The starting design is a 63-residue minibinder that lays two helices and an N-terminal loop against an aminoglycoside phosphotransferase domain-containing protein from Actinomycetes.

Target sequence: MTLPDDHEIPLTGGLMTEGVVRVGNTVRRPLGPHSPFVHRLLQHLEDVDCDAAPRLLGIDAKGREILSFQPGSTTTAFRTRDWSPAQITAAARLLRRLHDATAGSSLTADEETVCHNDFSPLNVAFVDHLPASAFDFDQAAPGPRARDLAYAAWLWLLGAEIADLDHQLALLRLFLDEYRFEDRRDLGARIVARVEDERDFHSRAGRVLGPDSWLHNEIAWLRAHADTIDQGLAQQLAGSGVVGPCRQAQIDSCAD

Starting binder sequence: MEYSKEALEQTIKLFFETLEYYKEKFKEAEGKSKKEQKRVLQQFLDDLEYYYNIFKEFINYFS

The predicted pose of the binder on its target:
């Protein structure tokens, strides 16, 4: 029993999720213990007209979730963190939209928002070269906004393979300004702690990391530069921090 | 939405995996505040309702 639209195209991208395929204008993904929460999240995002995430369309005959296909392209490149200011602005605004769409909802369980928890260049779709939507919400959970911001600061902007730390710190200031994140105290240390939590998550999941693993090298680099990162953020003088309240008018749902 | 014997079997398997997941989450919560423990229990109840609704749909689909 073969239908014309049964052709499945394996998808690459997104870390460690096997069995992801495209079928026409849909994506099929395996279910897991995360799925009940993720399905409630995706339904909520649809209910508030947030178009920054896929739509849940159902469960197929093989017991896989059916998601709408997000328009745009994906990337496999992330380690050099070579993004334009326009791309960083769009990434910050995308993350803020996702957070604002759930803030104050019952999904947050009295936390500030629902964190994506894996908001990296590998998990966004680019339209006209700009981050436009996110996918792979398997790690999503209630949490503080800073949890996602620290993770994003790492994977988008800060790591051992960047070419120019001062340039990346200017982009980090832009990211935080466009997101409108104000409590930047000790953010370098908070980024280190967040990436150490990521290492610990992988260890609890049974993933053996070698002593020279990329993740261990990234943590070592972040630890070595945490004070420099905080000093670079403090170099933002008065006057440069006035990106502000008029962008607040766009914190409604994604229905714009 | 498509339902089949295979989909039902996968959903049952997932339900048991979810129970194992919450067994570990309750262990982790033992060292946390009463507020945190209540949050984990509420999440568990929400997930049970999710499975109830899916299994109910399987019954309706076969009727």
């Amino acid at each position: 029993m073969t239908l014309p639209d049964d052709h499945e195209i394996p998808l690459t991208g997104g870390l460690m999720t096997e069995g992801v395929v495209r079928v026409g204008n849909t994506v099929r993904r395996p279910l897991g213990p995360h799925s009940p929460f993720v399905h409630r999240l995706l339904q909520h995002l649809e209910d508030v007209d947030c178009d920054a995430a896929p739509r849940l369309l159902g469960i197929d005959a093989k017991g896989r979730e059916i998601l709408s296909f997000q328009p745009g392209s994906t990337t496999t490149a992330f380690r050099t963190r070579d993004w334009s200011p326009a791309q960083i602005t769009a990434a910050a605004r995308l993350l803020r939209r996702l957070h604002d769409a759930t803030a104050g909802s019952s999904l947050t369980a009295d936390e500030e928002t629902v964190c994506h928890n894996d908001f990296s260049p590998l998990n966004v779709a680019f339209v006209d070269h700009l981050p436009a939507s996110a996918f792979d919400f398997d790690q999503a959970a209630p949490g503080p906004r800073a949890r996602d911001l620290a993770y994003a600061a790492w994977l988008w902007l800060l790591g051992a393979e960047i070419a120019d730390l001062d340039h990346q710190l200017a982009l980090l200031r832009l990211f935080l300004d466009e997101y409108r994140f104000e409590d930047r105290r000790d953010l370098g240390a908070r980024i280190v702690a967040r990436v150490e939590d990521e290492r610990d998550f992988h260890s609890r999941a049974g993933r053996v990391l070698g002593p020279d693993s990329w993740l261990h090298n990234e943590i070592a680099w972040l630890r070595a530069h945490a004070d420099t990162i905080d000093q670079g953020l403090a170099q933002q003088l008065a006057g440069s921090g006035v990106v502000g309240p008029c962008r607040q008018a766009q914190i409604d749902s994604c229905a714009d | 939405m498509e339902y089949s014997k295979e989909a039902l079997e996968q959903t049952i398997k997932l339900f048991f995996e979810t129970l194992e997941y919450y067994k570990e989450k309750f262990k982790e919560a033992e060292g946390k505040s009463k507020k945190e423990q209540k949050r984990v229990l509420q999440q568990f109840l929400d997930d049970l309702e999710y499975y109830y609704n899916i299994f109910k749909e399987f019954i309706n689909y076969f009727s």

The binder's loop runs along target residues I59 to A61, and its first helix touches target K62 and the loop from L31 to P33. The second helix presents D46, D47, Y50 and Y51 to a target helix bearing P36, H39 and R40, while binder R39 reaches target A109. All structures and effects described here come from comparing computed predictions, and none is measured. Every substitution is in the binder, and each variant is judged against the parent sequence, the best design up to that point.

A7W, in the first helix, is predicted to be strongly deleterious. The alanine only grazes target D60, A61 and G63, and with tryptophan the binder can no longer be placed reliably. There is probably too little room beside this turn of the target for an indole ring, and the parent sequence keeps A7.

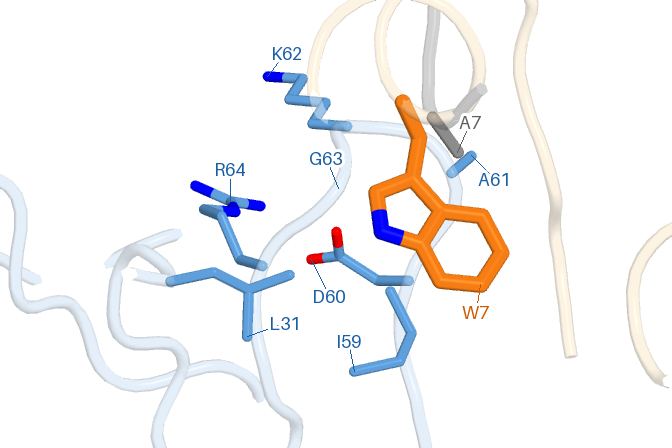
A7W near target D60, A61 and G63, with the old side chain in gray, the new one in orange and target residues in blue. Dashes in these pictures mark polar contacts in a single prediction; some don't hold up in repeat predictions, and the text doesn't count them.

The R39E variant is expected to be a weaker binder and is set aside. In the parent sequence this second-helix arginine rests against target A109, whereas the variant has no well-defined bound arrangement. The reversed charge or the shorter reach could be responsible, but a contact with alanine does not say which.

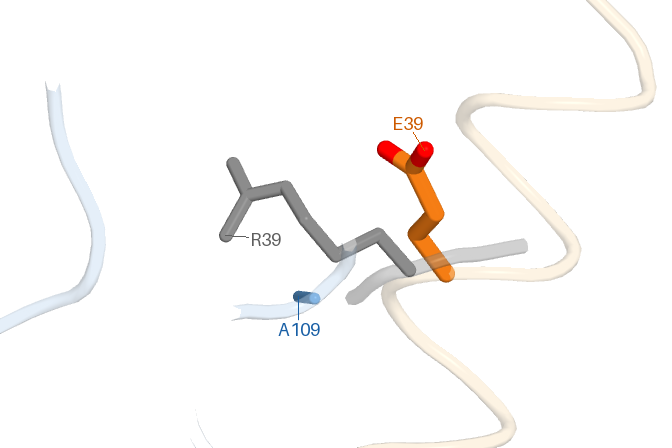
R39E beside target A109.

For Y51R, also in the second helix, the predicted effect is large and negative. The tyrosine lies against target P36, and the arginine variant yields no trustworthy model of the complex. Aromatic rings pair well with proline rings, a fit that a flexible, charged side chain probably cannot reproduce. Y51 stays.

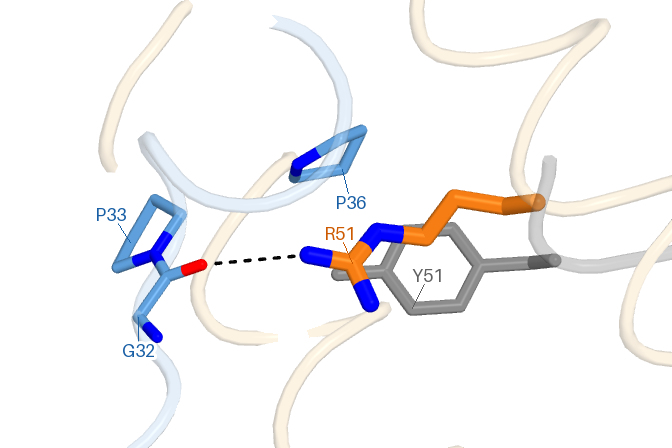
Y51R with target G32, P33 and P36.

E2D, in the N-terminal loop, is predicted to be neutral. Aspartate keeps the main-chain hydrogen bond with target I59 and the packing against D60 and A61, but loses glutamate's hydrogen bond to the A61 backbone. That bond therefore seems to contribute little. The parent sequence is unchanged.

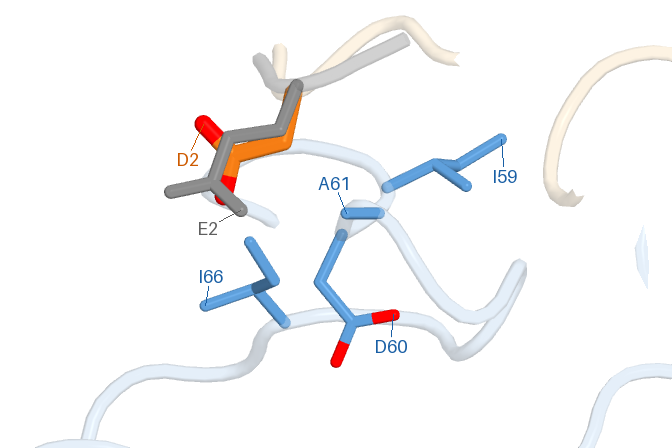
E2D alongside target I59, D60 and A61.

R39F is predicted to be deleterious and is not kept. Phenylalanine might seem a reasonable partner for the methyl group of target A109, which the arginine touches, yet the binder's placement becomes uncertain. Since neither an acidic nor an aromatic replacement serves, the site may favor arginine's positive charge or its hydrogen-bond donors.

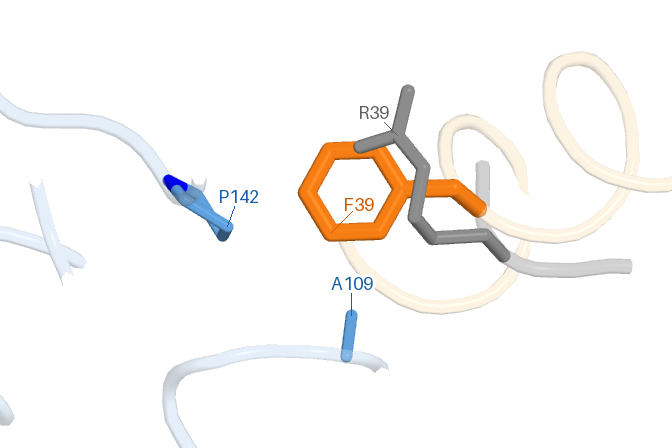
R39F near target A109 and P142.

With T18N, in the first helix, the design is expected to be a stronger binder, and it becomes the parent sequence. Threonine brushes target P33 and asparagine makes no consistent contact, so the local contacts do not explain the gain. The binder does shift: its M1 moves from target I59 to A61, its A7 meets K62 and its D46 packs against R40. Hydrogen bonds from binder E2 to target I59 and from binder S4 to target A61 are lost. The benefit may lie in this resettling as a whole.

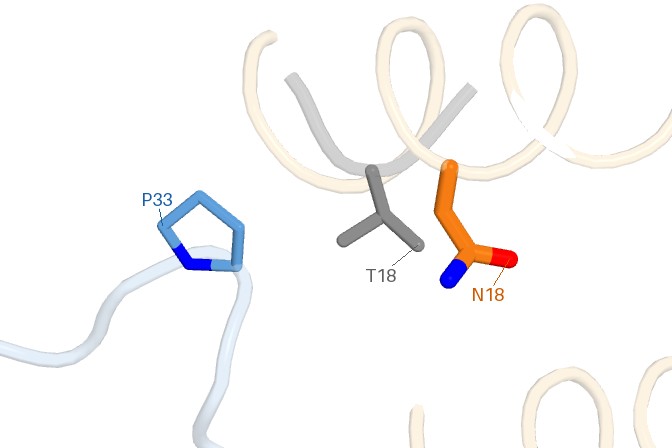
T18N beside target P33.

The predicted effect of L14V, one helical turn away, is positive, and the substitution is carried forward. Leucine covers target L31, G32 and P33, while valine touches only L31 and G32. The binder shifts again, returning its M1 from target A61 to I59, and its E2 gains the main-chain bond with I59 and packing against D60. Binder A7 leaves target K62, and a salt bridge from binder K35 to target D110 is lost. A smaller side chain plausibly lets the helix and loop seat better together.

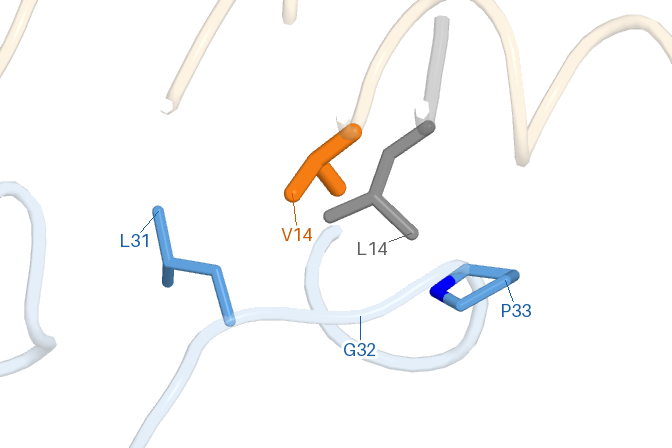
L14V against target L31, G32 and P33.

E6K, near the start of the first helix, is predicted to be deleterious. Both side chains lie against target K62, so the contact survives, but it now pairs two positive charges. Electrostatic repulsion is the likely cost, and E6 is retained.

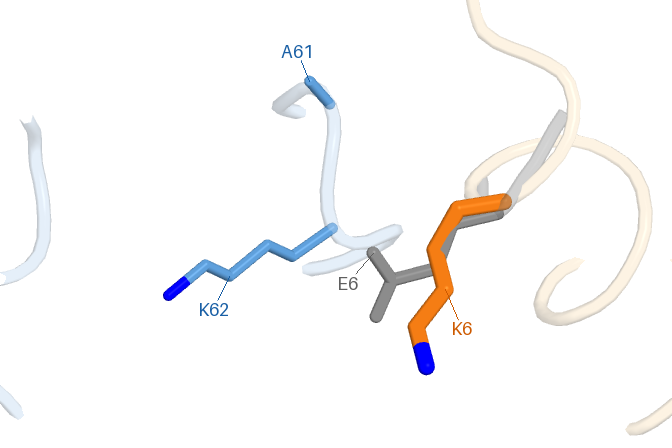
E6K with target A61 and K62.

The V14I variant is expected to be a weaker binder, so valine remains. Isoleucine touches the same target residues, L31 and G32, and the contacts alone show no cause. Both leucine and isoleucine are a carbon larger than valine and both fare worse, which suggests that space against this target loop is limited.

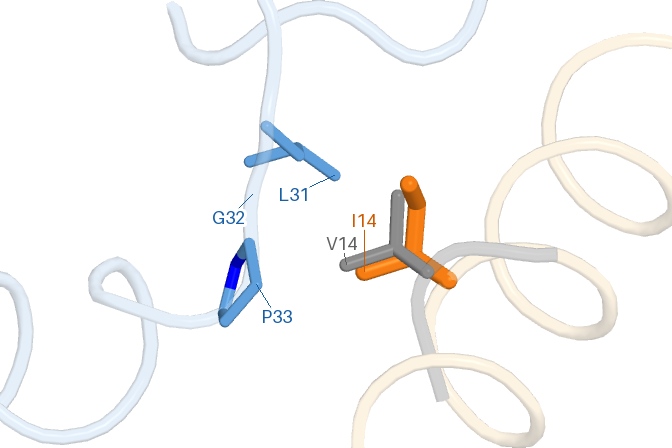
V14I against target L31, G32 and P33.

For E17M, in the first helix, the predicted effect is negative. Glutamate only skims target P33, whereas methionine packs against it, so the added contact does not account for the result. An acidic side chain may simply suit this peripheral position better than a nonpolar one. The substitution is dropped.

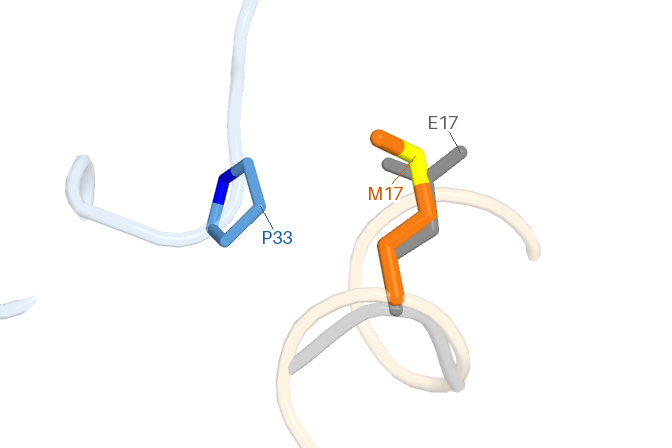
E17M beside target P33.

The combination E2A/S4G/E6L/Y50L is predicted to be strongly deleterious and is discarded. In the parent sequence, E2 and S4 hydrogen-bond to the backbone of target A61, E6 lies against target K62, and Y50 engages target P36 and H39. The variant has no dependable bound position. Polar groups disappear from the loop and both helices at once, so the loss cannot be assigned to any one substitution.

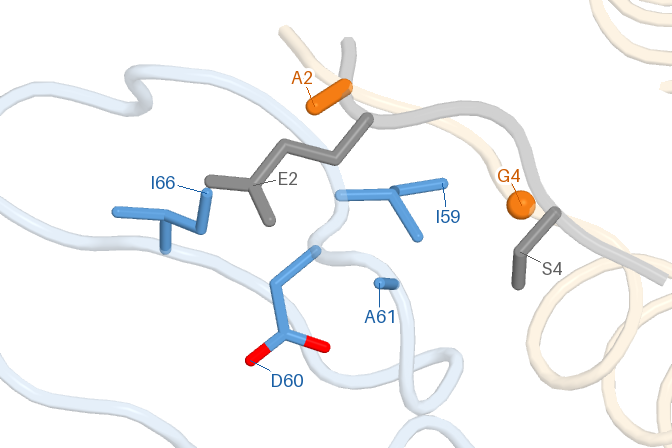
E2A and S4G near target I59, D60 and A61, with the variant overlaid on the earlier design's pose.

Y50M, in the second helix, is expected to give a much weaker binder. Tyrosine packs against target P36 and H39 and hydrogen-bonds to the histidine, and with methionine the prediction settles on no clear complex. Methionine offers neither the ring nor the hydroxyl, and either could matter. Y50 is kept, and its replacement may also have contributed to the preceding result.

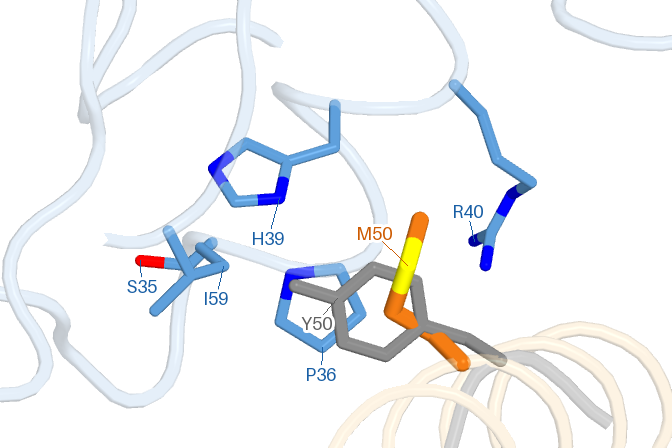
Y50M with target P36, H39 and R40.

Y21W, further along the first helix, is predicted to be beneficial. Tyrosine rests on target P33, and tryptophan keeps that contact while extending to H34. The larger ring system probably helps by covering the proline and the adjacent histidine together. W21 enters the parent sequence.

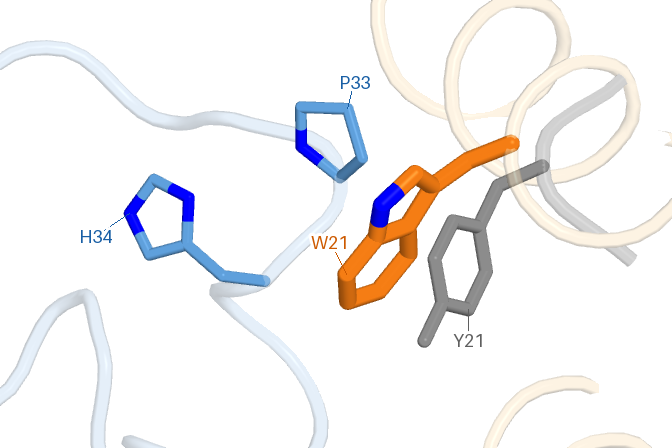
Y21W against target P33 and H34.

E2Y is predicted to be neutral and is not adopted. Like aspartate, tyrosine preserves the main-chain bond with target I59 and the packing against D60 and A61, while giving up the hydrogen bond to A61. That such different side chains behave alike suggests that this position works mainly through its backbone.

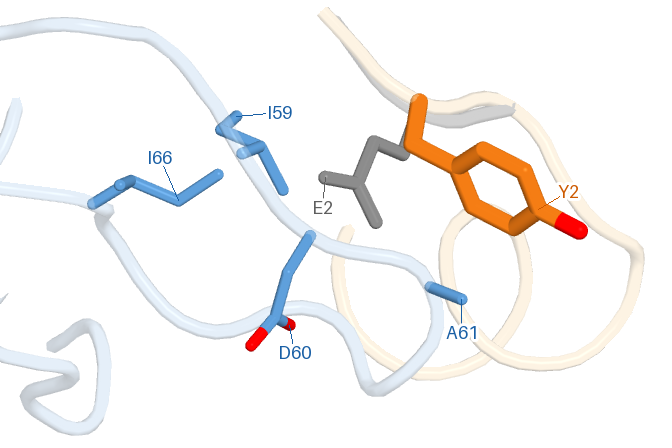
E2Y alongside target I59, D60 and A61.

For Y3F/T11V/E17Q/K34L the predicted effect is positive, and all four substitutions pass into the parent sequence. Binder positions 3, in the loop, and 34, in the second helix, have no lasting target contact before or after. In the first helix, V11 gains a slight touch on target L31, and Q17 skims P33 as glutamate did. The contacts explain little here. A change in the binder's own packing is possible, but no single substitution can be credited.

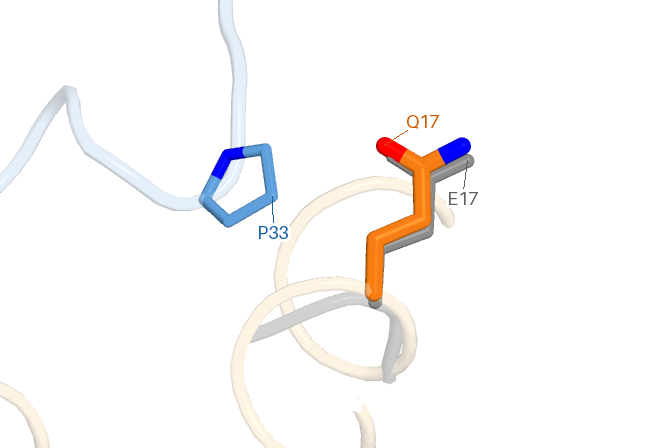
E17Q beside target P33.

The Y50F variant is expected to be a much weaker binder. Phenylalanine still packs against target P36 and H39, but the hydrogen bond to H39 is gone. Because the two side chains differ only by a hydroxyl, the comparison points to that bond as an important part of the interface, consistent with the methionine and leucine variants, which also lack the group. Tyrosine stays.

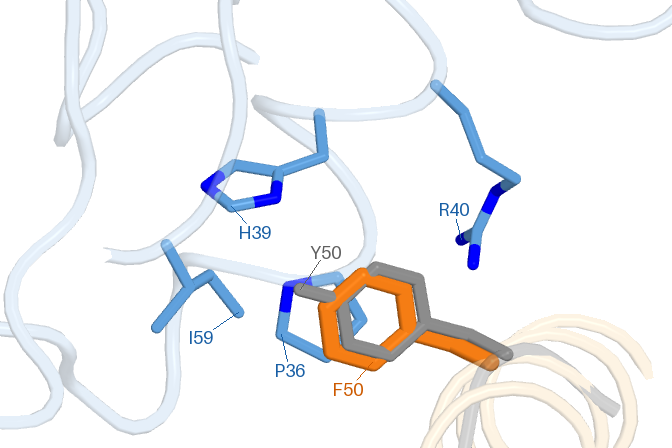
Y50F with target P36, H39 and R40.

D47E, in the second helix, is predicted to be strongly deleterious. Glutamate keeps aspartate's contact with target P36 but loses its salt bridge with R40. That arginine pairs instead with the side chain of binder D46, giving up its hydrogen bond to the D46 backbone. Further away, binder R39 loses two interactions present in the parent sequence, a hydrogen bond to the backbone of target A109 and a salt bridge with E111. The charge is unchanged, so the extra methylene probably misplaces the carboxylate and disturbs the wider polar network. D47 is retained.

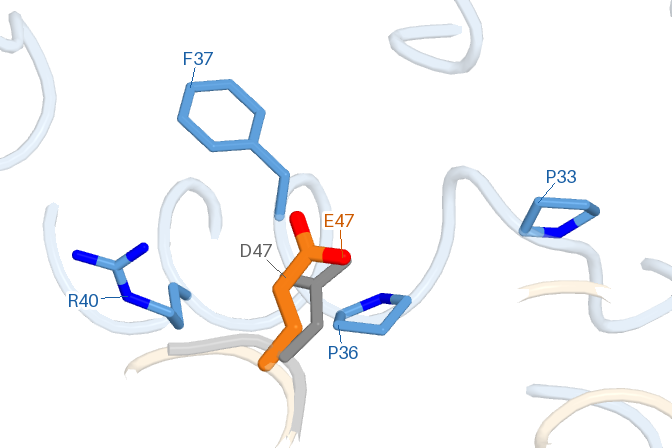
D47E among target P33, P36, F37 and R40.

The predicted effect of E2M is neutral, leaving the parent sequence as it is. Methionine maintains the main-chain bond with target I59 and lies against D60 and A61, without the hydrogen bond to A61. This again suggests that backbone pairing matters more here than the identity of the side chain.

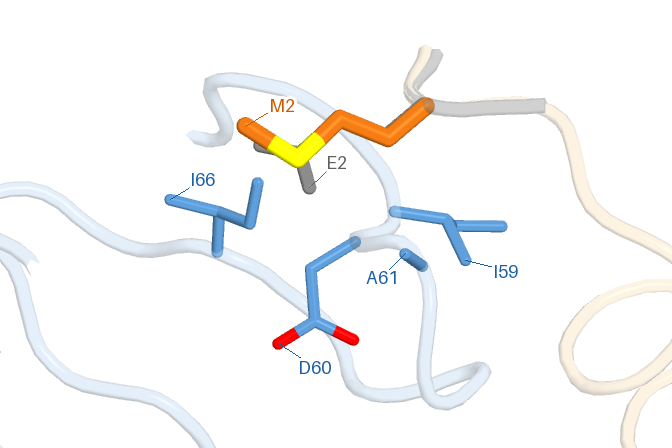
E2M alongside target I59, D60 and A61.

The best design overall carries Y3F/T11V/L14V/E17Q/T18N/Y21W/K34L. It is expected to be a much stronger binder than the starting design, and its interface is predicted with confidence.

Final binder sequence: MEFSKEALEQVIKVFFQNLEWYKEKFKEAEGKSLKEQKRVLQQFLDDLEYYYNIFKEFINYFS

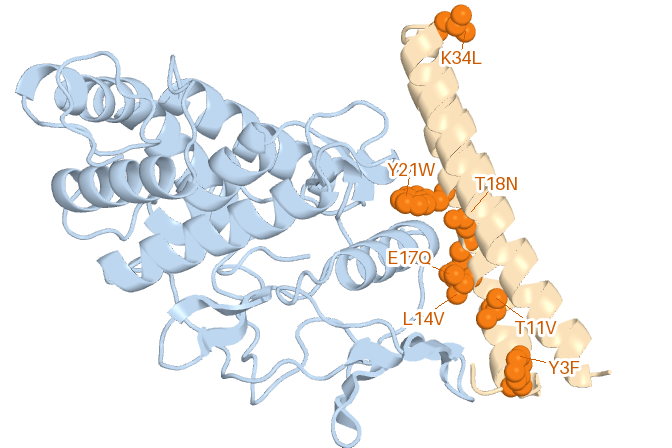
The whole final complex, with the target in pale blue, the binder in pale orange and the side chains that differ from the start as orange spheres.

Against this target, the predictions favor a second helix that closely matches the surface formed by target P36, H39 and R40. That means a tyrosine at binder position 50 to hydrogen-bond with H39, an aspartate at 47 to pair with R40, and a tyrosine at 51 against P36. Binder position 39 does best as arginine, which in the final model engages target A109 and E111.

Along the binder's first helix, they favor an acidic residue at 6 beside target K62, a small alanine at 7 against A61, a compact valine at 14 against L31 and G32, and a broad tryptophan at 21 over P33 and H34. Asparagine is preferred at binder position 18, where it hydrogen-bonds to the target P33 backbone in the final model, and a polar residue appears to suit position 17. Binder position 2 pairs its backbone with target I59 and accepts varied side chains.

The predictions disfavor added bulk at binder positions 7 and 14, a positive charge at 6 or 51, and methionine at 17. They also weigh heavily against seemingly conservative changes at 47 and 50, where one added methylene or one missing hydroxyl carries a large predicted cost.